Student: The target is a bacterial lasso peptide biosynthesis B2 protein: MDNAMDAPTTPLPMTTKLRIAARVWLSFLRVVLRDPREPLPQFVARLGRVAPQRTERIAPIRLKGAVLRILRLGPWRPTCLANALVLYRLLHEQGDPAELVIGLPLAARDHQAHAWVELDGQDLGPFPGRQHSALARFS

The starting design is a 69-residue minibinder: MVTEEDILWFLQYLADGRDPRRAFRRLLRRASPEERKRYREARRGARPEDLVAELLRLAREMAEELRAR

Predicted starting complex, target first:
């Protein structure tokens, strides 16, 4: 099987995967250990004010997928806000100026607010906000 | 009176999967008499099974009003 035409994407190196996993877990720790008295806008602004990382930039859609997969590996059930904040931080670490969005459900029977990340107008989730109307944006 | 910061706290609290009734009680601590009246009217008009949805609708209205200022 020497036909490279059947390999549409190059897998990430193991060292890159481990770095992403470490970044995800550290960002998750920042989110769960945040001071609950700090207002969300200040926390999000602080989370986005990160020094440029020396790591290679990763396509945002691949980074979204990595966040989802890695956070599922633990025994935790992170909220949509936690997932979104982790993705938000990782995007800012590589210089992508993502926004955090929070919205309320369109359907009356859905009782939960939802959070997701947008970059350049694209909904990156990691859990998309298509069933919600955006109410607040942070960057 | 309820501020934009109070609404943003409310939204993040709910996005964390927390109890909407508790969130509204905290909003009401800062509410003006008019805002409290709106809450009482929304609560009185709602069936028990629909109360959370009505309170979320009220929160959306308040957020939109604050952004229009």
């Amino acid at each position: 099987m020497d036909n490279a035409m059947d390999a549409p994407t190059t897998p990430l190196p193991m060292t890159t995967k481990l770095r992403i996993a470490a970044r995800v877990w550290l960002s998750f720790l920042r989110v769960v250990l945040r001071d609950p008295r700090e207002p969300l806008p200040q926390f999000v602004a602080r989370l986005g004010r990160v020094a440029p990382q020396r790591t290679e930039r990763i396509a945002p859609i691949r980074l979204k997928g990595a966040v989802l997969r890695i956070l599922r590996l633990g025994p935790w059930r992170p909220t949509c806000l936690a997932n979104a904040l982790v993705l938000y931080r990782l995007l800012h670490e590589q210089g992508d100026p993502a926004e955090l969005v929070i919205g309320l459900p369109l359907a009356a029977r859905d009782h939960q607010a939802h959070a997701w990340v947008e970059l350049d107008g694209q909904d990156l989730g990691p859990f998309p906000g298509r069933q919600h109307s955006a109410l607040a944006r942070f960057s | 009176m309820v501020t934009e910061e109070d609404i943003l706290w409310f939204l993040q609290y709910l996005a964390d999967g927390r109890d909407p009734r508790r969130a509204f009680r905290r909003l009401l601590r800062r509410a003006s008499p008019e805002e409290r009246k709106r809450y009482r009217e929304a609560r009185r008009g709602a069936r028990p099974e629909d109360l959370v949805a009505e309170l979320l609708r009220l929160a959306r209205e308040m957020a939109e009003e604050l952004r229009a200022r």

What is the site like?

Tutor: It is largely hydrophobic, with L40, P41 and L81 on the target's helices and I102, L104, A115, L135 and F138 on its strands. Its loops add R34, H111 and A113. None of these binders has been made or tested; structures and binding effects alike are predictions.

Student: Is L56->W a neutral change for binding?

Tutor: No, it is predicted to be detrimental, so the starting design stays. It enlarges a side chain on the binder's helix 4, but neither version docks convincingly, so contacts can't explain the loss.

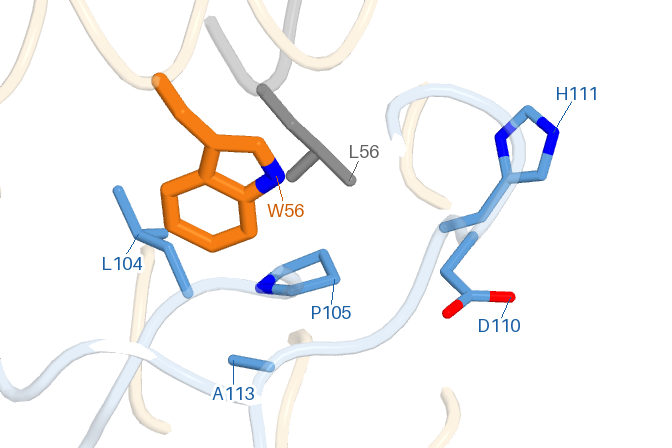
L56->W near target L104, P105 and H111, with the old side chain gray, the new one orange and target residues blue. In every panel, a dashed line is a polar contact in that particular model; the description keeps to bonds found in a majority of the models.

Student: Does L14->F + A63->L improve or worsen binding?

Tutor: It worsens predicted binding and is dropped. Binder helices 1 and 4 gain hydrophobic bulk, yet there is still no reliable placement to interpret.

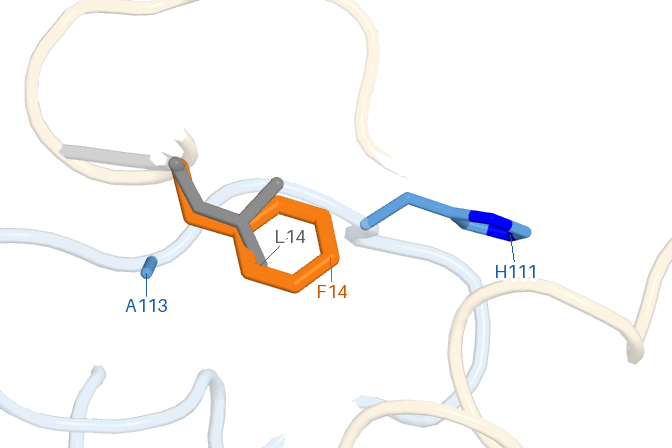
L14->F beside target H111 and A113.

Student: Which binds more tightly, L8->I + A15->L or the running best?

Tutor: The mutant is predicted to, and becomes the running best. Helix 1 now settles onto the target: I8 meets target P41 and F138, while L15 nestles among target L81, I102, A113, H114 and A115. Leucine plausibly fills a pocket that alanine cannot, though the two changes aren't separated here.

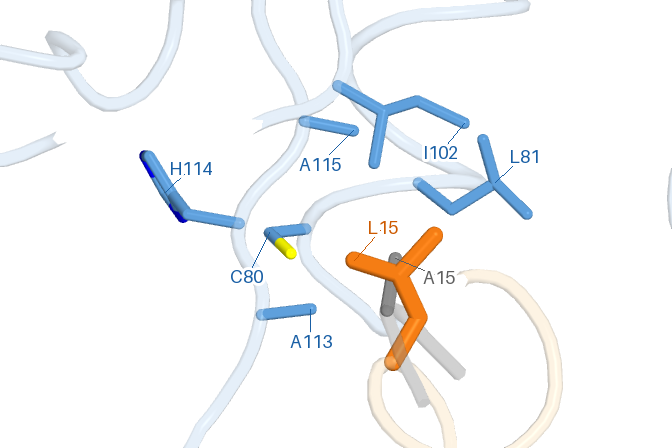
A15->L among target L81, I102, A113, H114 and A115.

Student: Estimate whether A31->G improves, impairs or maintains binding.

Tutor: It is expected to improve binding, and is kept. Neither residue at this loop position holds onto the target. Elsewhere, binder I8, Q12 and A53 gain contacts with target A136, E38 and R109 respectively, while binder A63 leaves target L135. A more flexible loop may let the helices shift.

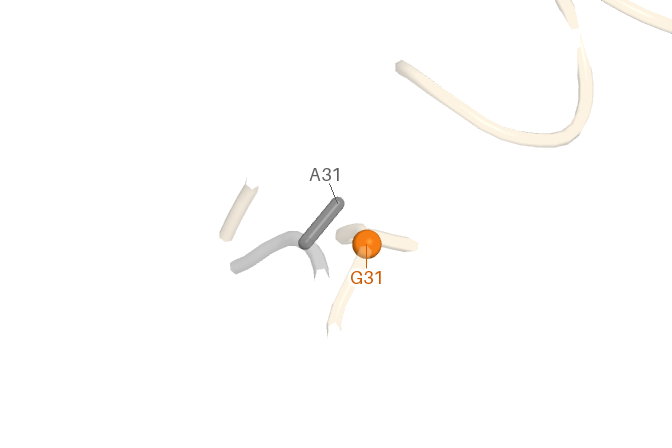
A31->G, with no target residue close enough to draw.

Student: Is L15->H + R60->I bad news for binding?

Tutor: Yes, the prediction is very bad news, and the mutant is discarded. Binder L15 had filled its pocket and R60 had leaned on target L104; now the binder has no dependable placement. Polar histidine probably suits that greasy pocket poorly, but either change could be responsible.

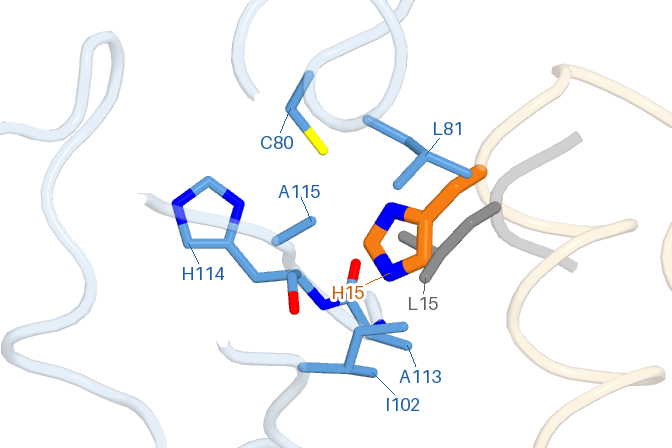
L15->H amid target L81, I102 and H114.

Student: Would swapping the running best for Q12->H + L15->A help?

Tutor: No, it is a large predicted setback. Binder Q12 had hydrogen-bonded to the backbone of target E38 and L40, and alanine is too short to replace leucine's packing. The mutant no longer docks clearly, perhaps because the pocket is underfilled.

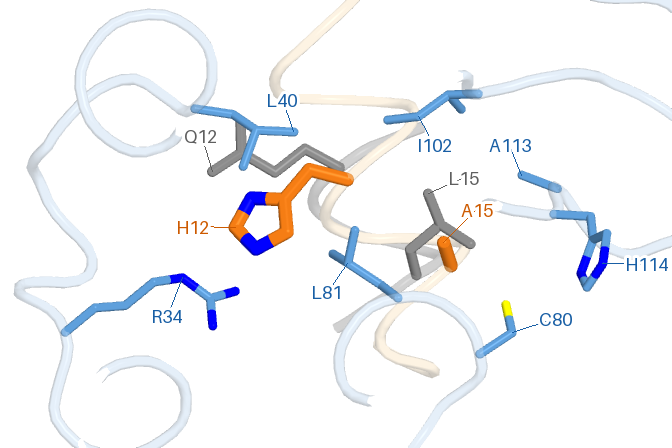
Q12->H + L15->A near target R34, L40, L81 and I102.

Student: Is Y13->K + L28->M neutral as far as binding goes?

Tutor: No, it is predicted to be highly beneficial, and both changes carry forward. Neither position, on helices 1 and 2, touches the target consistently, before or after. On helix 4, binder L56 gains target L104, and binder R60 and A63 gain target L135. Meanwhile binder Q12 loses its backbone hydrogen bonds, and D16 its salt bridge to target R34. The effect seems indirect, and its source is unclear.

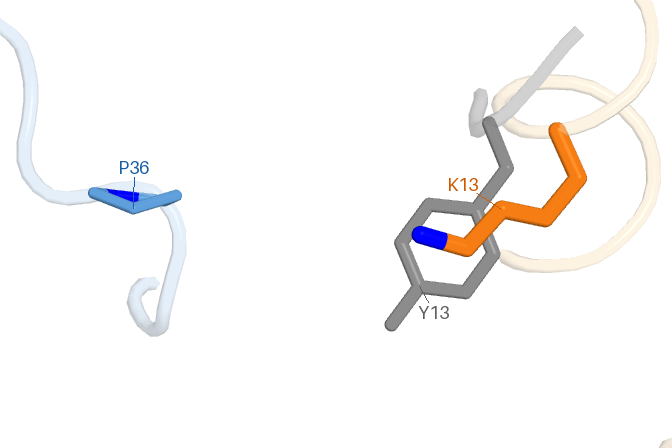
Y13->K near target P36.

Student: Can you tell me whether Q12->D + L66->I improves or worsens binding?

Tutor: It improves computed binding, giving a new running best. Binder D12 keeps glutamine's contact with target L40 and adds a salt bridge to target R34. Position 66 on helix 4 makes no lasting contact either way, so the charge pair is a plausible but unproven cause.

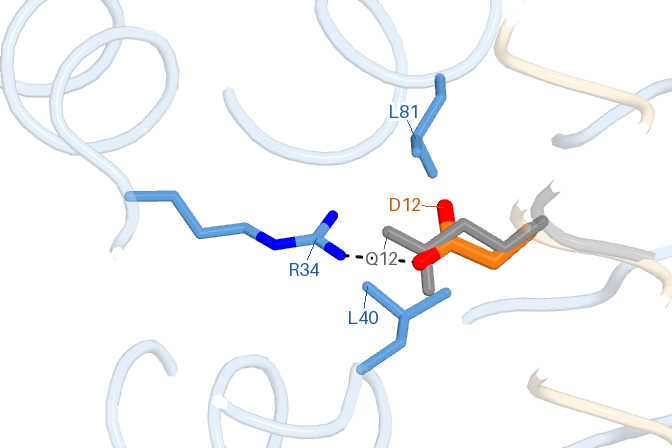
Q12->D beside target R34, L40 and L81.

Student: Compare L15->A + V52->P with the running best: which binds more tightly?

Tutor: The running best, by a wide predicted margin. Of leucine's pocket partners, binder A15 retains only target L81. Binder P52 still meets target H111, as valine did, but proline may also disturb helix 4.

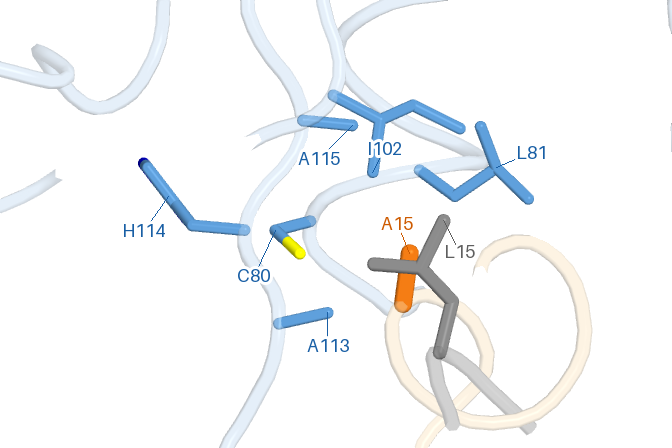
L15->A facing target L81, I102 and A115.

Student: What is your estimate for L14->A + L15->A?

Tutor: It is expected to impair binding, so it isn't kept. Binder A14 only grazes target A113, where leucine had packed. Binder A15 touches target L81 and forms a backbone hydrogen bond with it, but loses the rest of the pocket. New polar contacts from binder D16 to target R34 and T79 apparently cannot compensate.

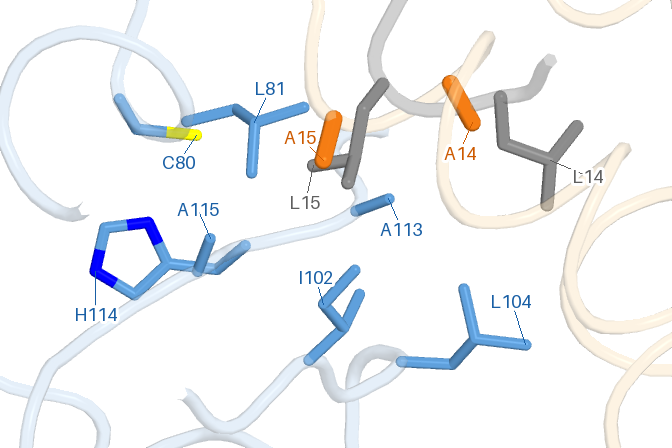
L14->A + L15->A near target L81, I102, L104 and A113.

Student: Would I8->K + D12->E be bad news?

Tutor: Neither good nor bad, as modelled, so the running best stands. Binder K8 loses target L40 but keeps P41, A136 and F138, probably through its long carbon chain, and hydrogen-bonds to target R137's backbone. Binder E12 preserves the salt bridge to target R34.

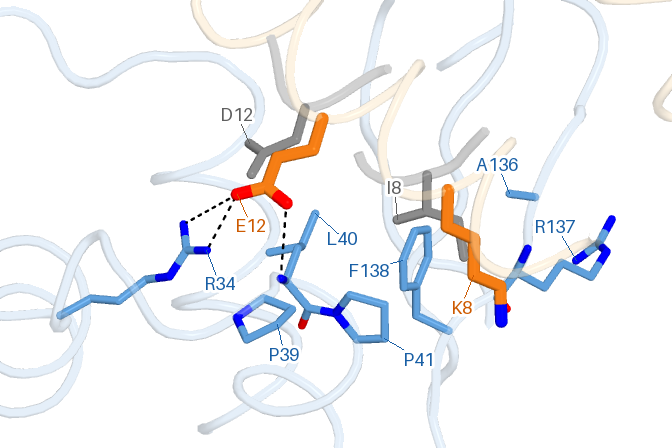
I8->K + D12->E beside target R34, L40, P41, R137 and F138.

Student: Would switching to F24->M improve our hit?

Tutor: No, it is a predicted setback, and F24 stays. Neither side chain at this helix 2 position engages the target steadily, so contacts don't explain it. Phenylalanine might support the binder's own fold better.

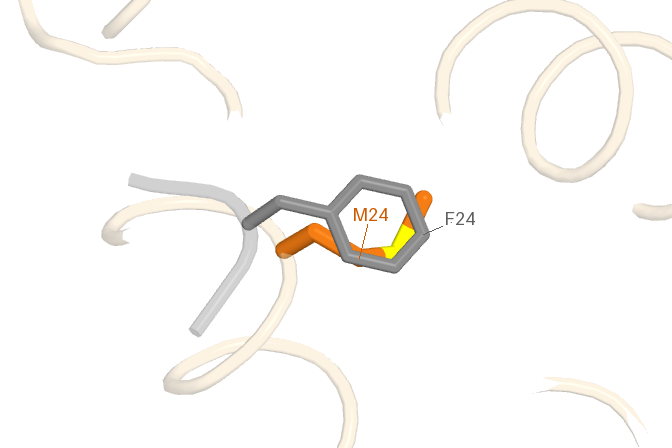
F24->M, with no target residue within drawing range.

Student: Is E5->R + D12->K neutral?

Tutor: Yes, roughly neutral in the prediction, and it isn't adopted. Binder position 5, on helix 1, only skims the surface around target Q42 in both forms. Binder K12 trades target L40 for L81 and replaces the salt bridge with a positive charge near target R34. That suggests the bridge is dispensable, at least alongside R5.

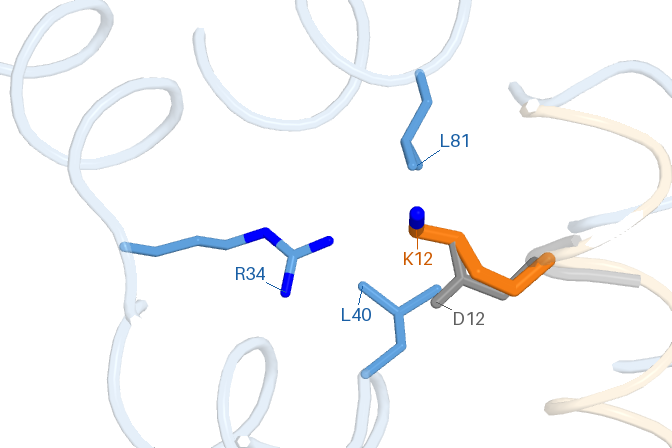
D12->K near target R34, L40 and L81.

Student: Can you tell me whether L14->H + A53->G improves or worsens binding to the target?

Tutor: It is predicted to worsen binding, so it is set aside. Binder H14 still contacts target A113, adding a hydrogen bond to its backbone and a contact with target Q112. However, binder I8 loses target L40 and A136, and binder L11 loses target L104. Position 53 remains marginal to the interface, though glycine could loosen helix 4.

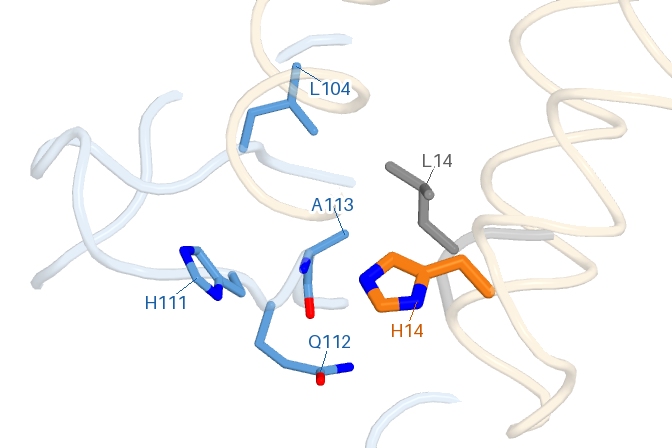
L14->H beside target L104, Q112 and A113.

Student: Which holds the target more tightly, L15->F + R67->M or the running best?

Tutor: The running best is predicted to, by far. The mutant finds no trustworthy pose. Phenylalanine may be too bulky for leucine's pocket, while methionine cannot reproduce the hydrogen bond from binder R67, on helix 4, to target L135's backbone. Either could matter.

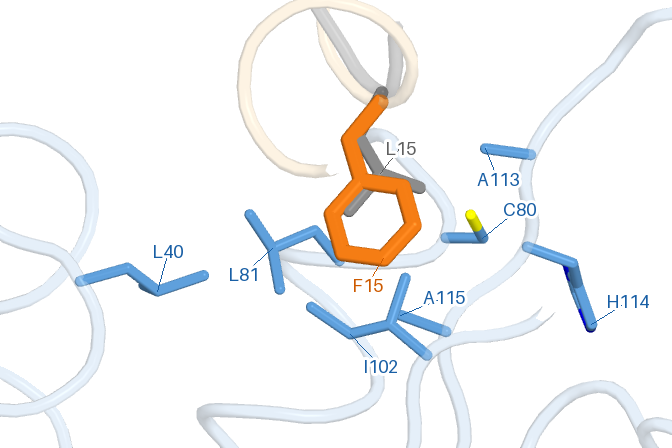
L15->F laid onto the earlier design's pose, among target L40, L81, I102 and H114.

Student: Estimate whether D12->R + A53->N helps, hurts or maintains binding.

Tutor: It is expected to hurt severely, and is rejected. Binder R12 puts a like charge beside target R34 in place of the salt bridge, while N53, like alanine, only brushes the target loop. Binder I8 and L56 lose target A136 and H111 respectively. Repulsion alone is a weak explanation, since the K12 mutant is tolerated.

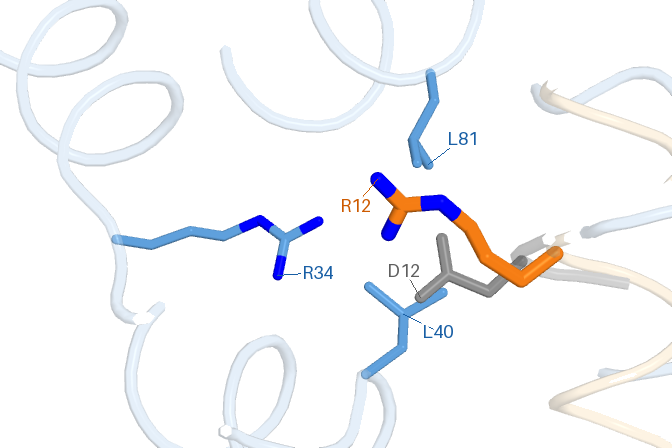
D12->R beside target R34, L40 and L81.

Student: Is D12->E + R60->F bad news for the binder?

Tutor: Yes, predicted binding falls sharply, and the running best stays. Binder R60 had hydrogen-bonded to target P105's backbone and rested against target L135; the mutant has no convincing pose. Because E12 is tolerated alongside K8, suspicion falls on phenylalanine, whose side chain cannot donate that bond.

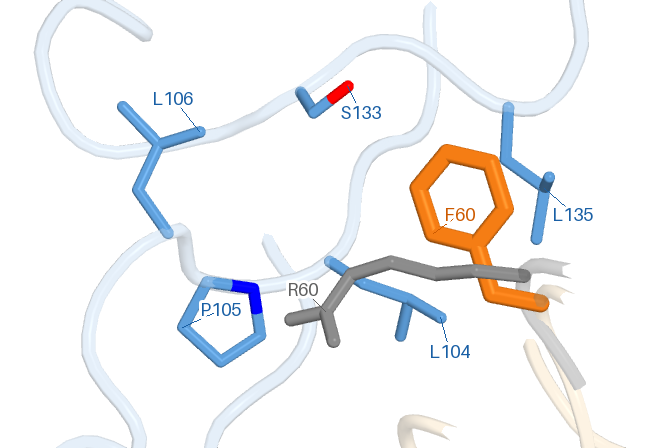
R60->F near target L104, P105 and L135.

Student: Which design is best overall?

Tutor: The one carrying L8->I + Q12->D + Y13->K + A15->L + L28->M + A31->G + L66->I. It has a confidently modelled interface and is predicted to bind far better than the start: MVTEEDIIWFLDKLLDGRDPRRAFRRLMRRGSPEERKRYREARRGARPEDLVAELLRLAREMAEEIRAR

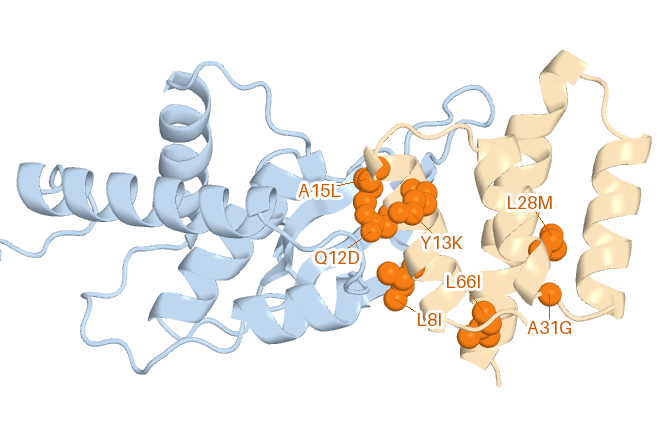
The final complex, with the target pale blue, the binder pale orange and side chains that differ from the start as orange spheres.

Student: So what does this target want from a binder?

Tutor: The predictions favor a hydrophobic face on helix 1. Binder L15 fills the pocket around target L81 and I102, flanked by binder I8 on target P41 and F138, L11 on target L104, and L14 on target A113. An acid at binder position 12 can pair with target R34, though that looks optional.

On helix 4, they favor nonpolar V52, L56 and A63 against target H111, L104 and L135, with arginines at 60 and 67 hydrogen-bonding to the target's backbone. Away from the interface, they favor binder G31, F24 and the pair K13 and M28.

They disfavor smaller, polar or aromatic replacements for L15, replacing L14 or either arginine, and proline or glycine in helix 4, although each of those warnings comes from paired changes.